User: The target is the chaperone NapD from Endozoicomonas montiporae.

Target sequence: MKHSTIDPVNDKAFTIAGLVVHTLPGCSASVADTLNGFAGVEVHQADPTGKLVVTVEEQAGEKTMIDTISRINQTQGVMSAALVYSHQGTED

Starting nanobody, numbered sequentially: QVQLVESGGGLVQVGGSLRLSCVVSGSDFDIYIMGWYRQAPGKRREMVADILPFGRTFYAGSVKGRFTISRDNAKKTSYLQMNNVKPEDTGVYYCRLEALRDYWGQGTQVTVSS

Structure prediction before any mutation:
Amino acid sequence: MKHSTIDPVNDKAFTIAGLVVHTLPGCSASVADTLNGFAGVEVHQADPTGKLVVTVEEQAGEKTMIDTISRINQTQGVMSAALVYSHQGTED
Amino acid sequence: QVQLVESGGGLVQVGGSLRLSCVVSGSDFDIYIMGWYRQAPGKRREMVADILPFGRTFYAGSVKGRFTISRDNAKKTSYLQMNNVKPEDTGVYYCRLEALRDYWGQGTQVTVSS
Repeated sequence: MKHSTIDPVNDKAFTIAGLVVHTLPGCSASVADTLNGFAGVEVHQADPTGKLVVTVEEQAGEKTMIDTISRINQTQGVMSAALVYSHQGTED
Repeated sequence: QVQLVESGGGLVQVGGSLRLSCVVSGSDFDIYIMGWYRQAPGKRREMVADILPFGRTFYAGSVKGRFTISRDNAKKTSYLQMNNVKPEDTGVYYCRLEALRDYWGQGTQVTVSS
């Protein structure tokens, strides 16, 4: 795993991507558990039909978003991962 | 196709309150970011507030503690509650639906008077 040397103490900016992930039938719970283990990834909804609503967060200065989305797409049980938004925010 | 319609603008006294609404049609709503932006005469359009589908919110520093963004996914509606308004809050307020591309409303005028 690569470690960022960027100092986030005075930088509250971040990027969030929203994804809709579709899994194979019966896999939504196990895929959700797997994805929640990825750095910067949070599963917010997981329904029995295989639809997951997922966010991927990337800190300022990091270029991990594309690799993380690719990793999600390659996860066992994932049929597709579609980006639905990408947003920069500032944490207060 | 996709339409965003703002309402609730008007004249409000300094220190008063006003609630803006934005109704979205022609699109899914519950998985997208909603935002409110404003433009004062002679100035660039600026971010006021954003709300993510899961309720996480972000505010411009100038409105934090005074304005609250919210959403009702069942009604496909975003709200901006404006409290303790100041003269510098005067401008045209636009709602924004953020997906892979942005969709904007036509804007609603808010005028703060003393």

The structures are computed, and every outcome rests on predicted interface scores, not measured affinities.

What does F54→I do in the nanobody's CDR2?

Reply: F54 has no contacts to rely on, because the starting design lacks a dependable pose. The substitution is a predicted loss. Placement stays uncertain with the smaller, branched isoleucine, so no contact explains the result.

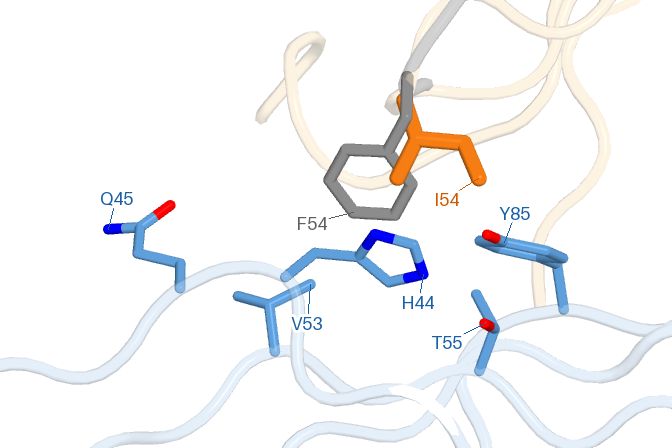
F54→I near target H44, V53, T55 and Y85, with the old side chain gray, the new one orange and target residues blue. Dashes in these pictures mark polar contacts in a single prediction; the text follows the consensus of the predictions, so the two can differ.

User: What about R56→N, in the same loop?

Reply: R56's partners are likewise unknown. This design is inferior to the start by the score and remains unsettled on the target. Asparagine gives up both length and positive charge, and either could matter.

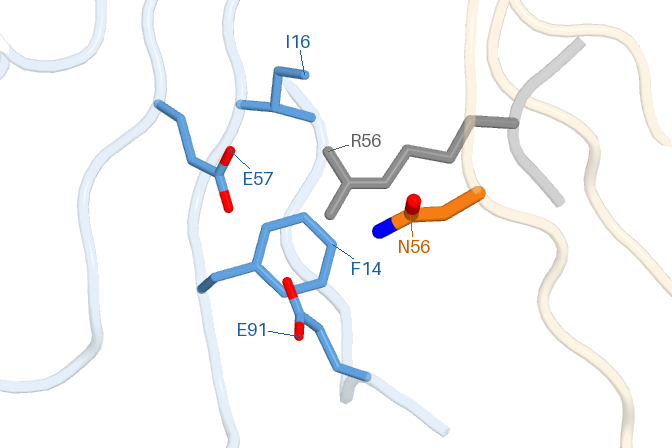
R56→N with target F14, I16, E57 and E91.

User: And R56→K, which keeps the charge?

Reply: From the same unplaced arginine, this is a predicted loss, again without a trustworthy pose. Charge alone appears insufficient, so arginine's broad guanidinium group may be what counts.

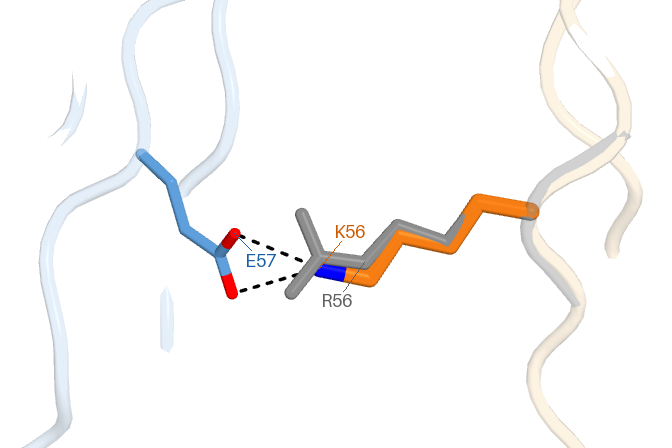
R56→K near target E57, with the old binder laid onto the new pose.

User: How does D50→F fare, at the base of CDR2?

Reply: D50 cannot yet be assigned a partner. Replacing this small acid with an aromatic ring is inferior by the score. The binding mode is still unresolved, leaving the cause open.

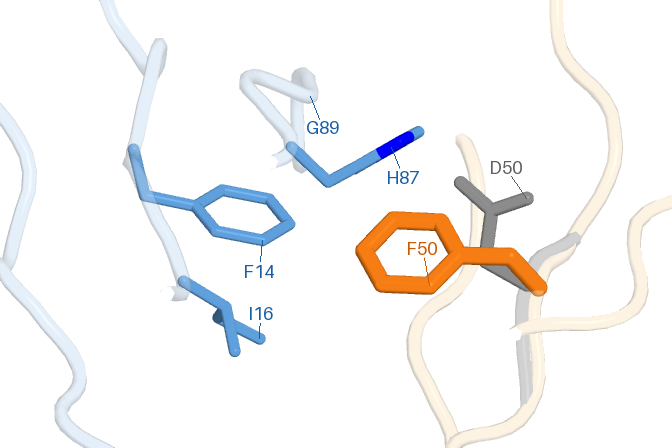
D50→F near target F14, I16 and H87, with the old binder superposed on the new pose.

User: What happens with F54→K?

Reply: This trades the ring, whose contacts are undetermined, for a flexible cation. The result is a predicted loss, and the model is too uncertain to show why.

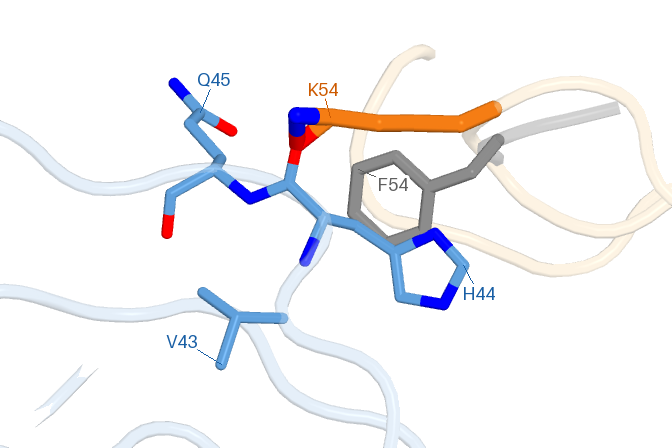
F54→K near target V43, H44 and Q45, with the old binder overlaid on the new pose.

User: Does Y59→W, at the end of CDR2, change anything?

Reply: Y59 has no established contacts. The design is level with the start by the score, so tyrosine stays. Tryptophan makes no consistent contact with the target, which may be why its bulk matters little.

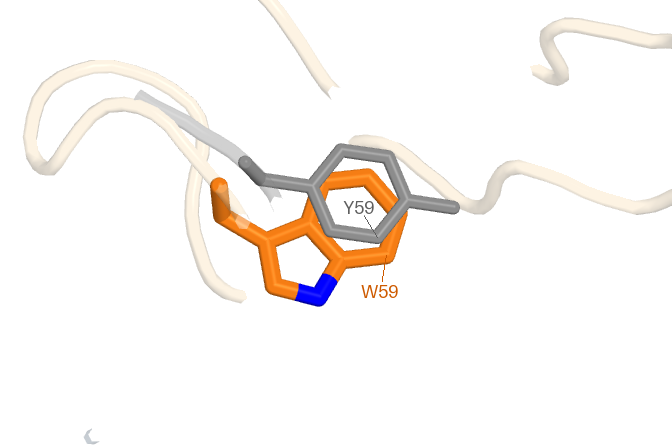
Y59→W, with no target residue close enough to draw.

User: What about reversing a CDR3 charge with E98→K?

Reply: What E98 touches in the start is unclear. The prediction is essentially unchanged, and glutamate is kept. Lysine hydrogen-bonds to the backbone of target S86, suggesting that a long polar side chain of either charge can find a partner here.

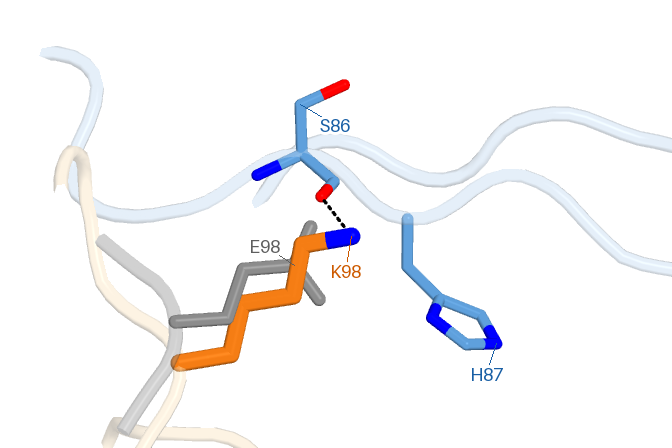
E98→K with target S86 and H87.

User: And its neighbor, A99→I?

Reply: A99 has no reliably modelled partner. Enlarging it brings a predicted loss, and no convincing pose emerges. A branched side chain might crowd CDR3, but that is conjecture.

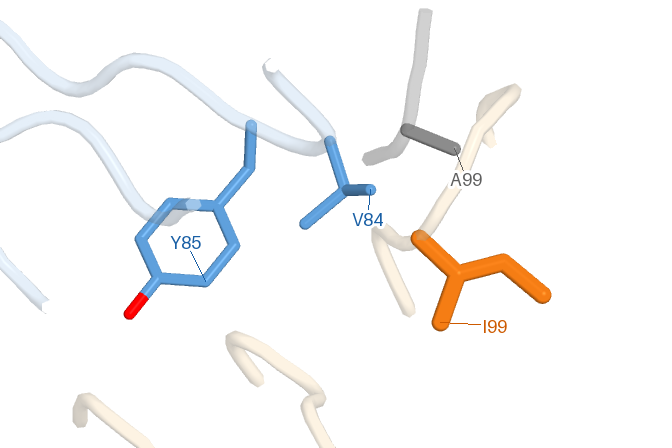
A99→I with target V84 and Y85.

User: How does F54→S compare?

Reply: The phenylalanine, still without known partners, becomes small and polar. That is inferior to the start by the score. With docking still doubtful, lost packing surface is only a possible cause.

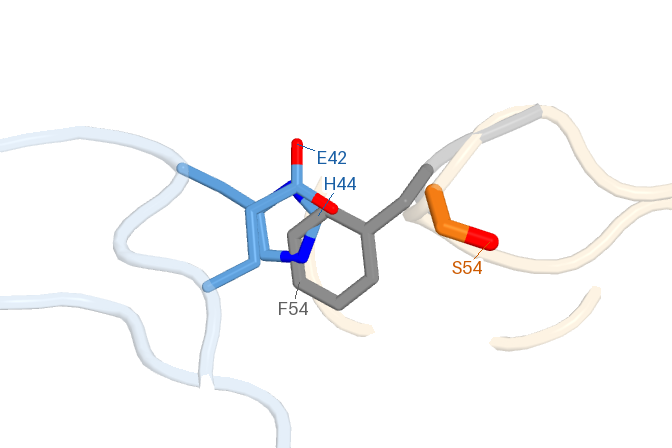
F54→S near target E42 and H44, with the old binder laid onto the new pose.

User: And F54→L?

Reply: Leucine keeps the hydrophobic character of that same unplaced ring. It gives a predicted loss and no dependable pose. Being nonpolar is apparently not enough at this position.

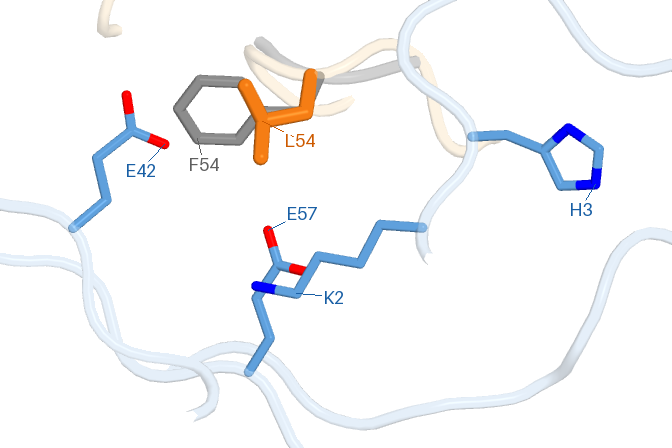
F54→L near target K2, H3, E42 and E57, with the old binder superposed on the new pose.

User: What does T57→I do in CDR2?

Reply: The binder's T57 has no identifiable partner in the start. This substitution is a predicted gain and becomes the running best. Isoleucine makes no lasting target contact, so the interface does not explain it. Swapping a hydroxyl for hydrocarbon while keeping the branch may help the loop hold its shape.

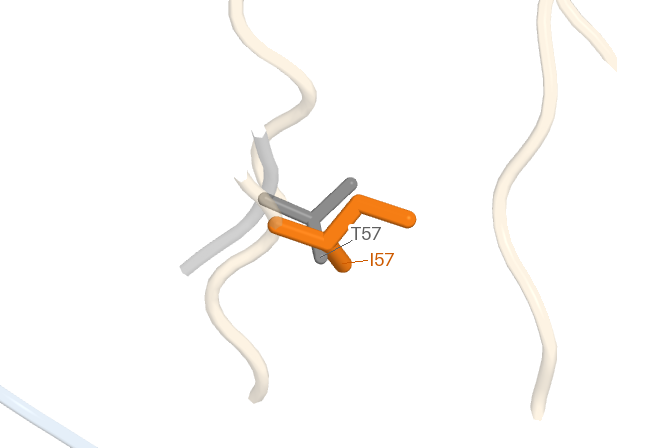
T57→I, with no target residue within drawing range.

User: On that background, what about I33→V in CDR1?

Reply: I33 rests against Y85 and H87 on a target strand. Valine is superior by the score and joins T57→I in the running best. It touches the same rings while being a carbon smaller, so it may fit more comfortably against them.

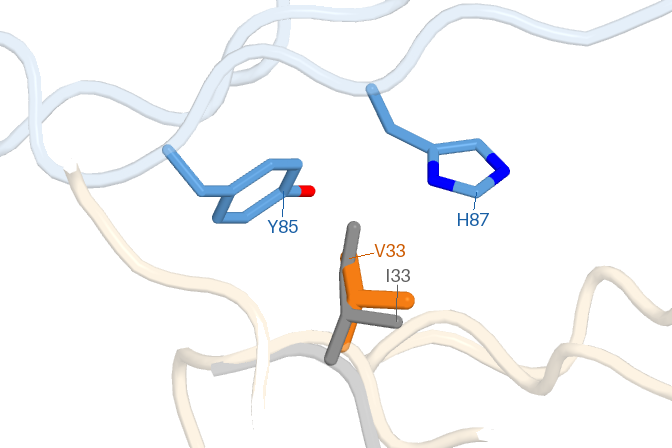
I33→V with target Y85 and H87.

User: What does F54→Q do now?

Reply: In the running best, F54 lies against target H44, V53 and T55. Glutamine brings neither a predicted gain nor a loss, and is not adopted. It keeps the H44 contact and hydrogen-bonds to target Y85, perhaps offsetting the lost packing. The earlier substitutions here were made on the starting design, so they are not directly comparable.

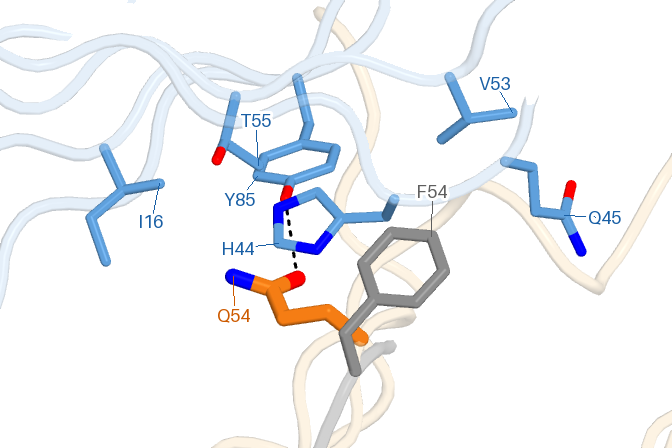
F54→Q with target H44, V53, T55 and Y85.

User: How about F58→T in CDR2?

Reply: F58 leans on target F14. Threonine yields a predicted gain and is carried forward with T57→I and I33→V. It only grazes target F14 and T90, and the binder's R56 stops packing against target I16. Thinner contacts do not explain a gain, though removing the ring may let the surfaces settle together.

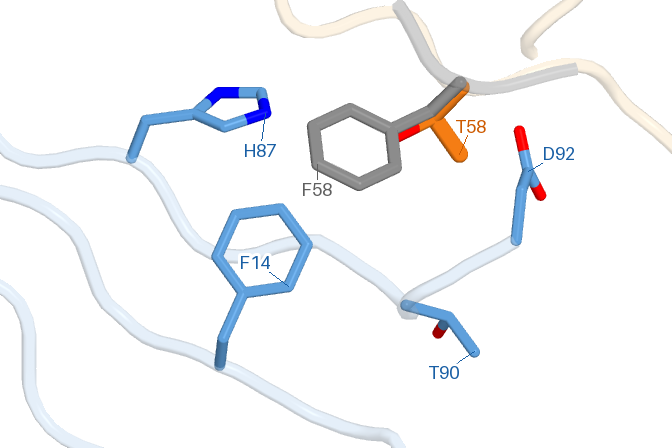
F58→T with target F14, H87, T90 and D92.

User: What happens with D50→L?

Reply: D50 sits against target H87. Leucine causes a large predicted loss, and the design no longer has a credible pose. Phenylalanine also lost ground here, so a small polar group probably suits the histidine's surroundings better than a larger hydrophobe.

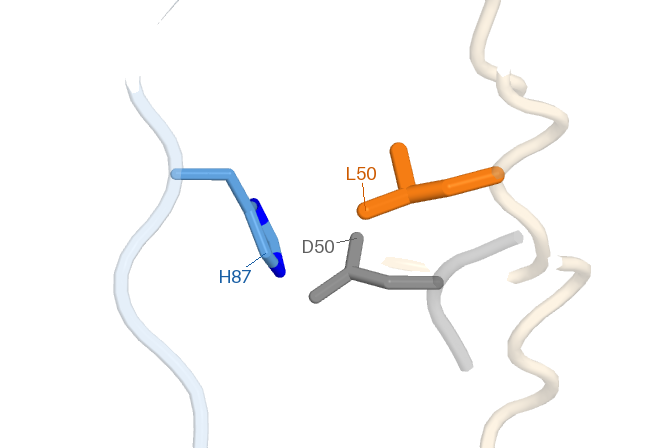
D50→L with target H87.

User: And E98→M?

Reply: E98 both hydrogen-bonds to target H87 and packs against it. Methionine is far inferior to the running best by the score. It loses H87 and merely brushes target Y85. Since lysine made a hydrogen bond and was tolerated in the start, the likely need is hydrogen bonding more than negative charge.

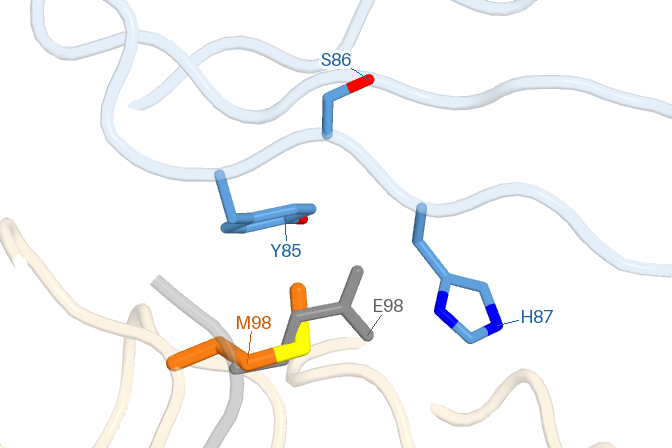
E98→M with target Y85, S86 and H87.

User: What does L100→V do in CDR3?

Reply: L100 packs against target L83 and V84, and forms a backbone-to-backbone hydrogen bond with V84. The score shows no real difference, so leucine remains. Valine preserves all these contacts, plausibly because it is still hydrophobic and the hydrogen bond needs no particular side chain.

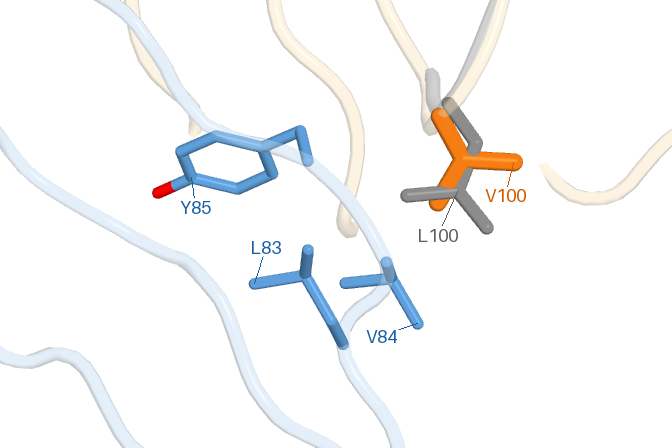
L100→V with target L83, V84 and Y85.

User: How does I31→L fare in CDR1?

Reply: I31 touches target V53 and V84. The two designs are comparable by the score, and isoleucine is retained. Leucine keeps V53 but loses V84, so this hydrophobic patch seems to tolerate some variation in shape.

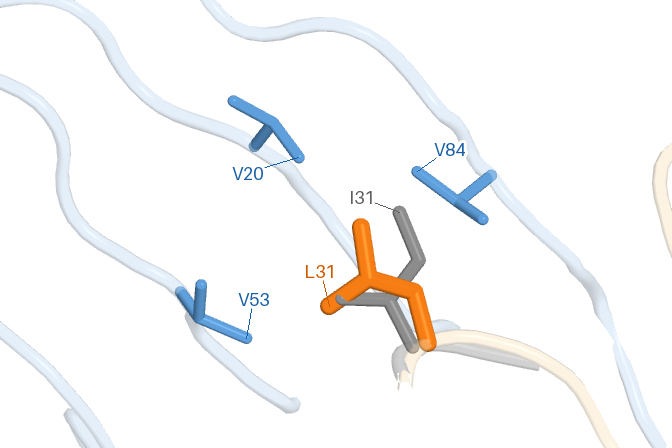
I31→L with target V20, V53 and V84.

User: And Y32→R beside it?

Reply: Y32 lies against target V84. Arginine is a predicted loss, leaving the running best unchanged. It still packs against V84 and adds a hydrogen bond to its backbone. That bond may not repay the cost of putting a flexible, charged group beside a nonpolar residue.

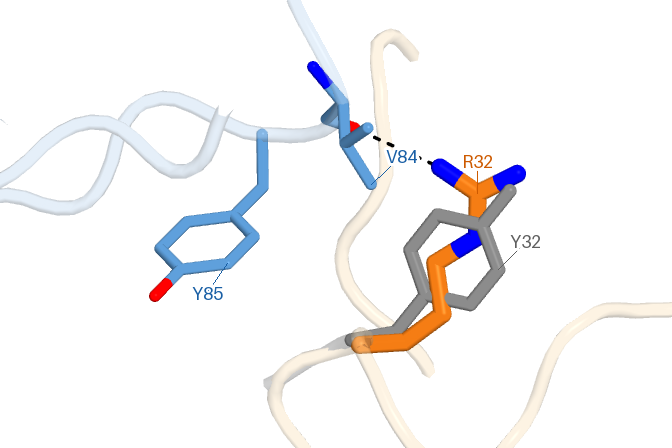
Y32→R with target V84 and Y85.

User: Which design is best overall?

Reply: The one carrying I33→V + T57→I + F58→T. It shows a large predicted gain over the start, although confidence in its interface is only moderate.

Final sequence: QVQLVESGGGLVQVGGSLRLSCVVSGSDFDIYVMGWYRQAPGKRREMVADILPFGRITYAGSVKGRFTISRDNAKKTSYLQMNNVKPEDTGVYYCRLEALRDYWGQGTQVTVSS

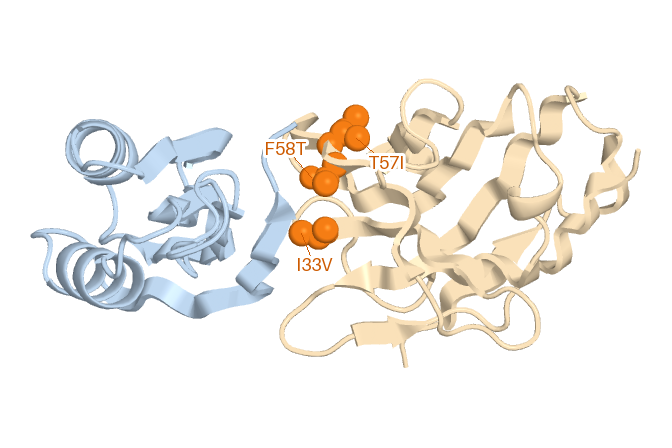
The final complex, with the target pale blue, the binder pale orange and side chains that differ from the start as orange spheres.

User: What does this target want from a binder?

Reply: The predictions favor covering the target strand from L83 to H87 with a mix of packing and hydrogen bonds. At its nonpolar end, they favor aliphatic residues at binder positions 31 and 100, tyrosine over arginine at 32, and a backbone hydrogen bond from position 100 to target V84. Against target Y85 and H87, they prefer a compact valine at binder position 33. Target H87 also appears to want polar neighbors, supplied by the binder's D50 and E98.

CDR2 extends the modelled interface. Its L52 meets target I16 and H87, and its P53 meets Y85, though neither was varied. Binder F54 covers target H44, V53 and T55, with glutamine a comparable alternative. Binder R56 packs against target F14 and forms salt bridges with E57 and E91. Isoleucine at binder position 57 and threonine at 58 are favored despite little direct contact.

The clearest things to avoid, by prediction, are hydrophobic replacements for the binder's D50 or E98. On the weaker evidence of uncertain poses, the predictions also disfavor isoleucine at 99, lysine or asparagine at 56, and isoleucine, leucine, lysine or serine at 54.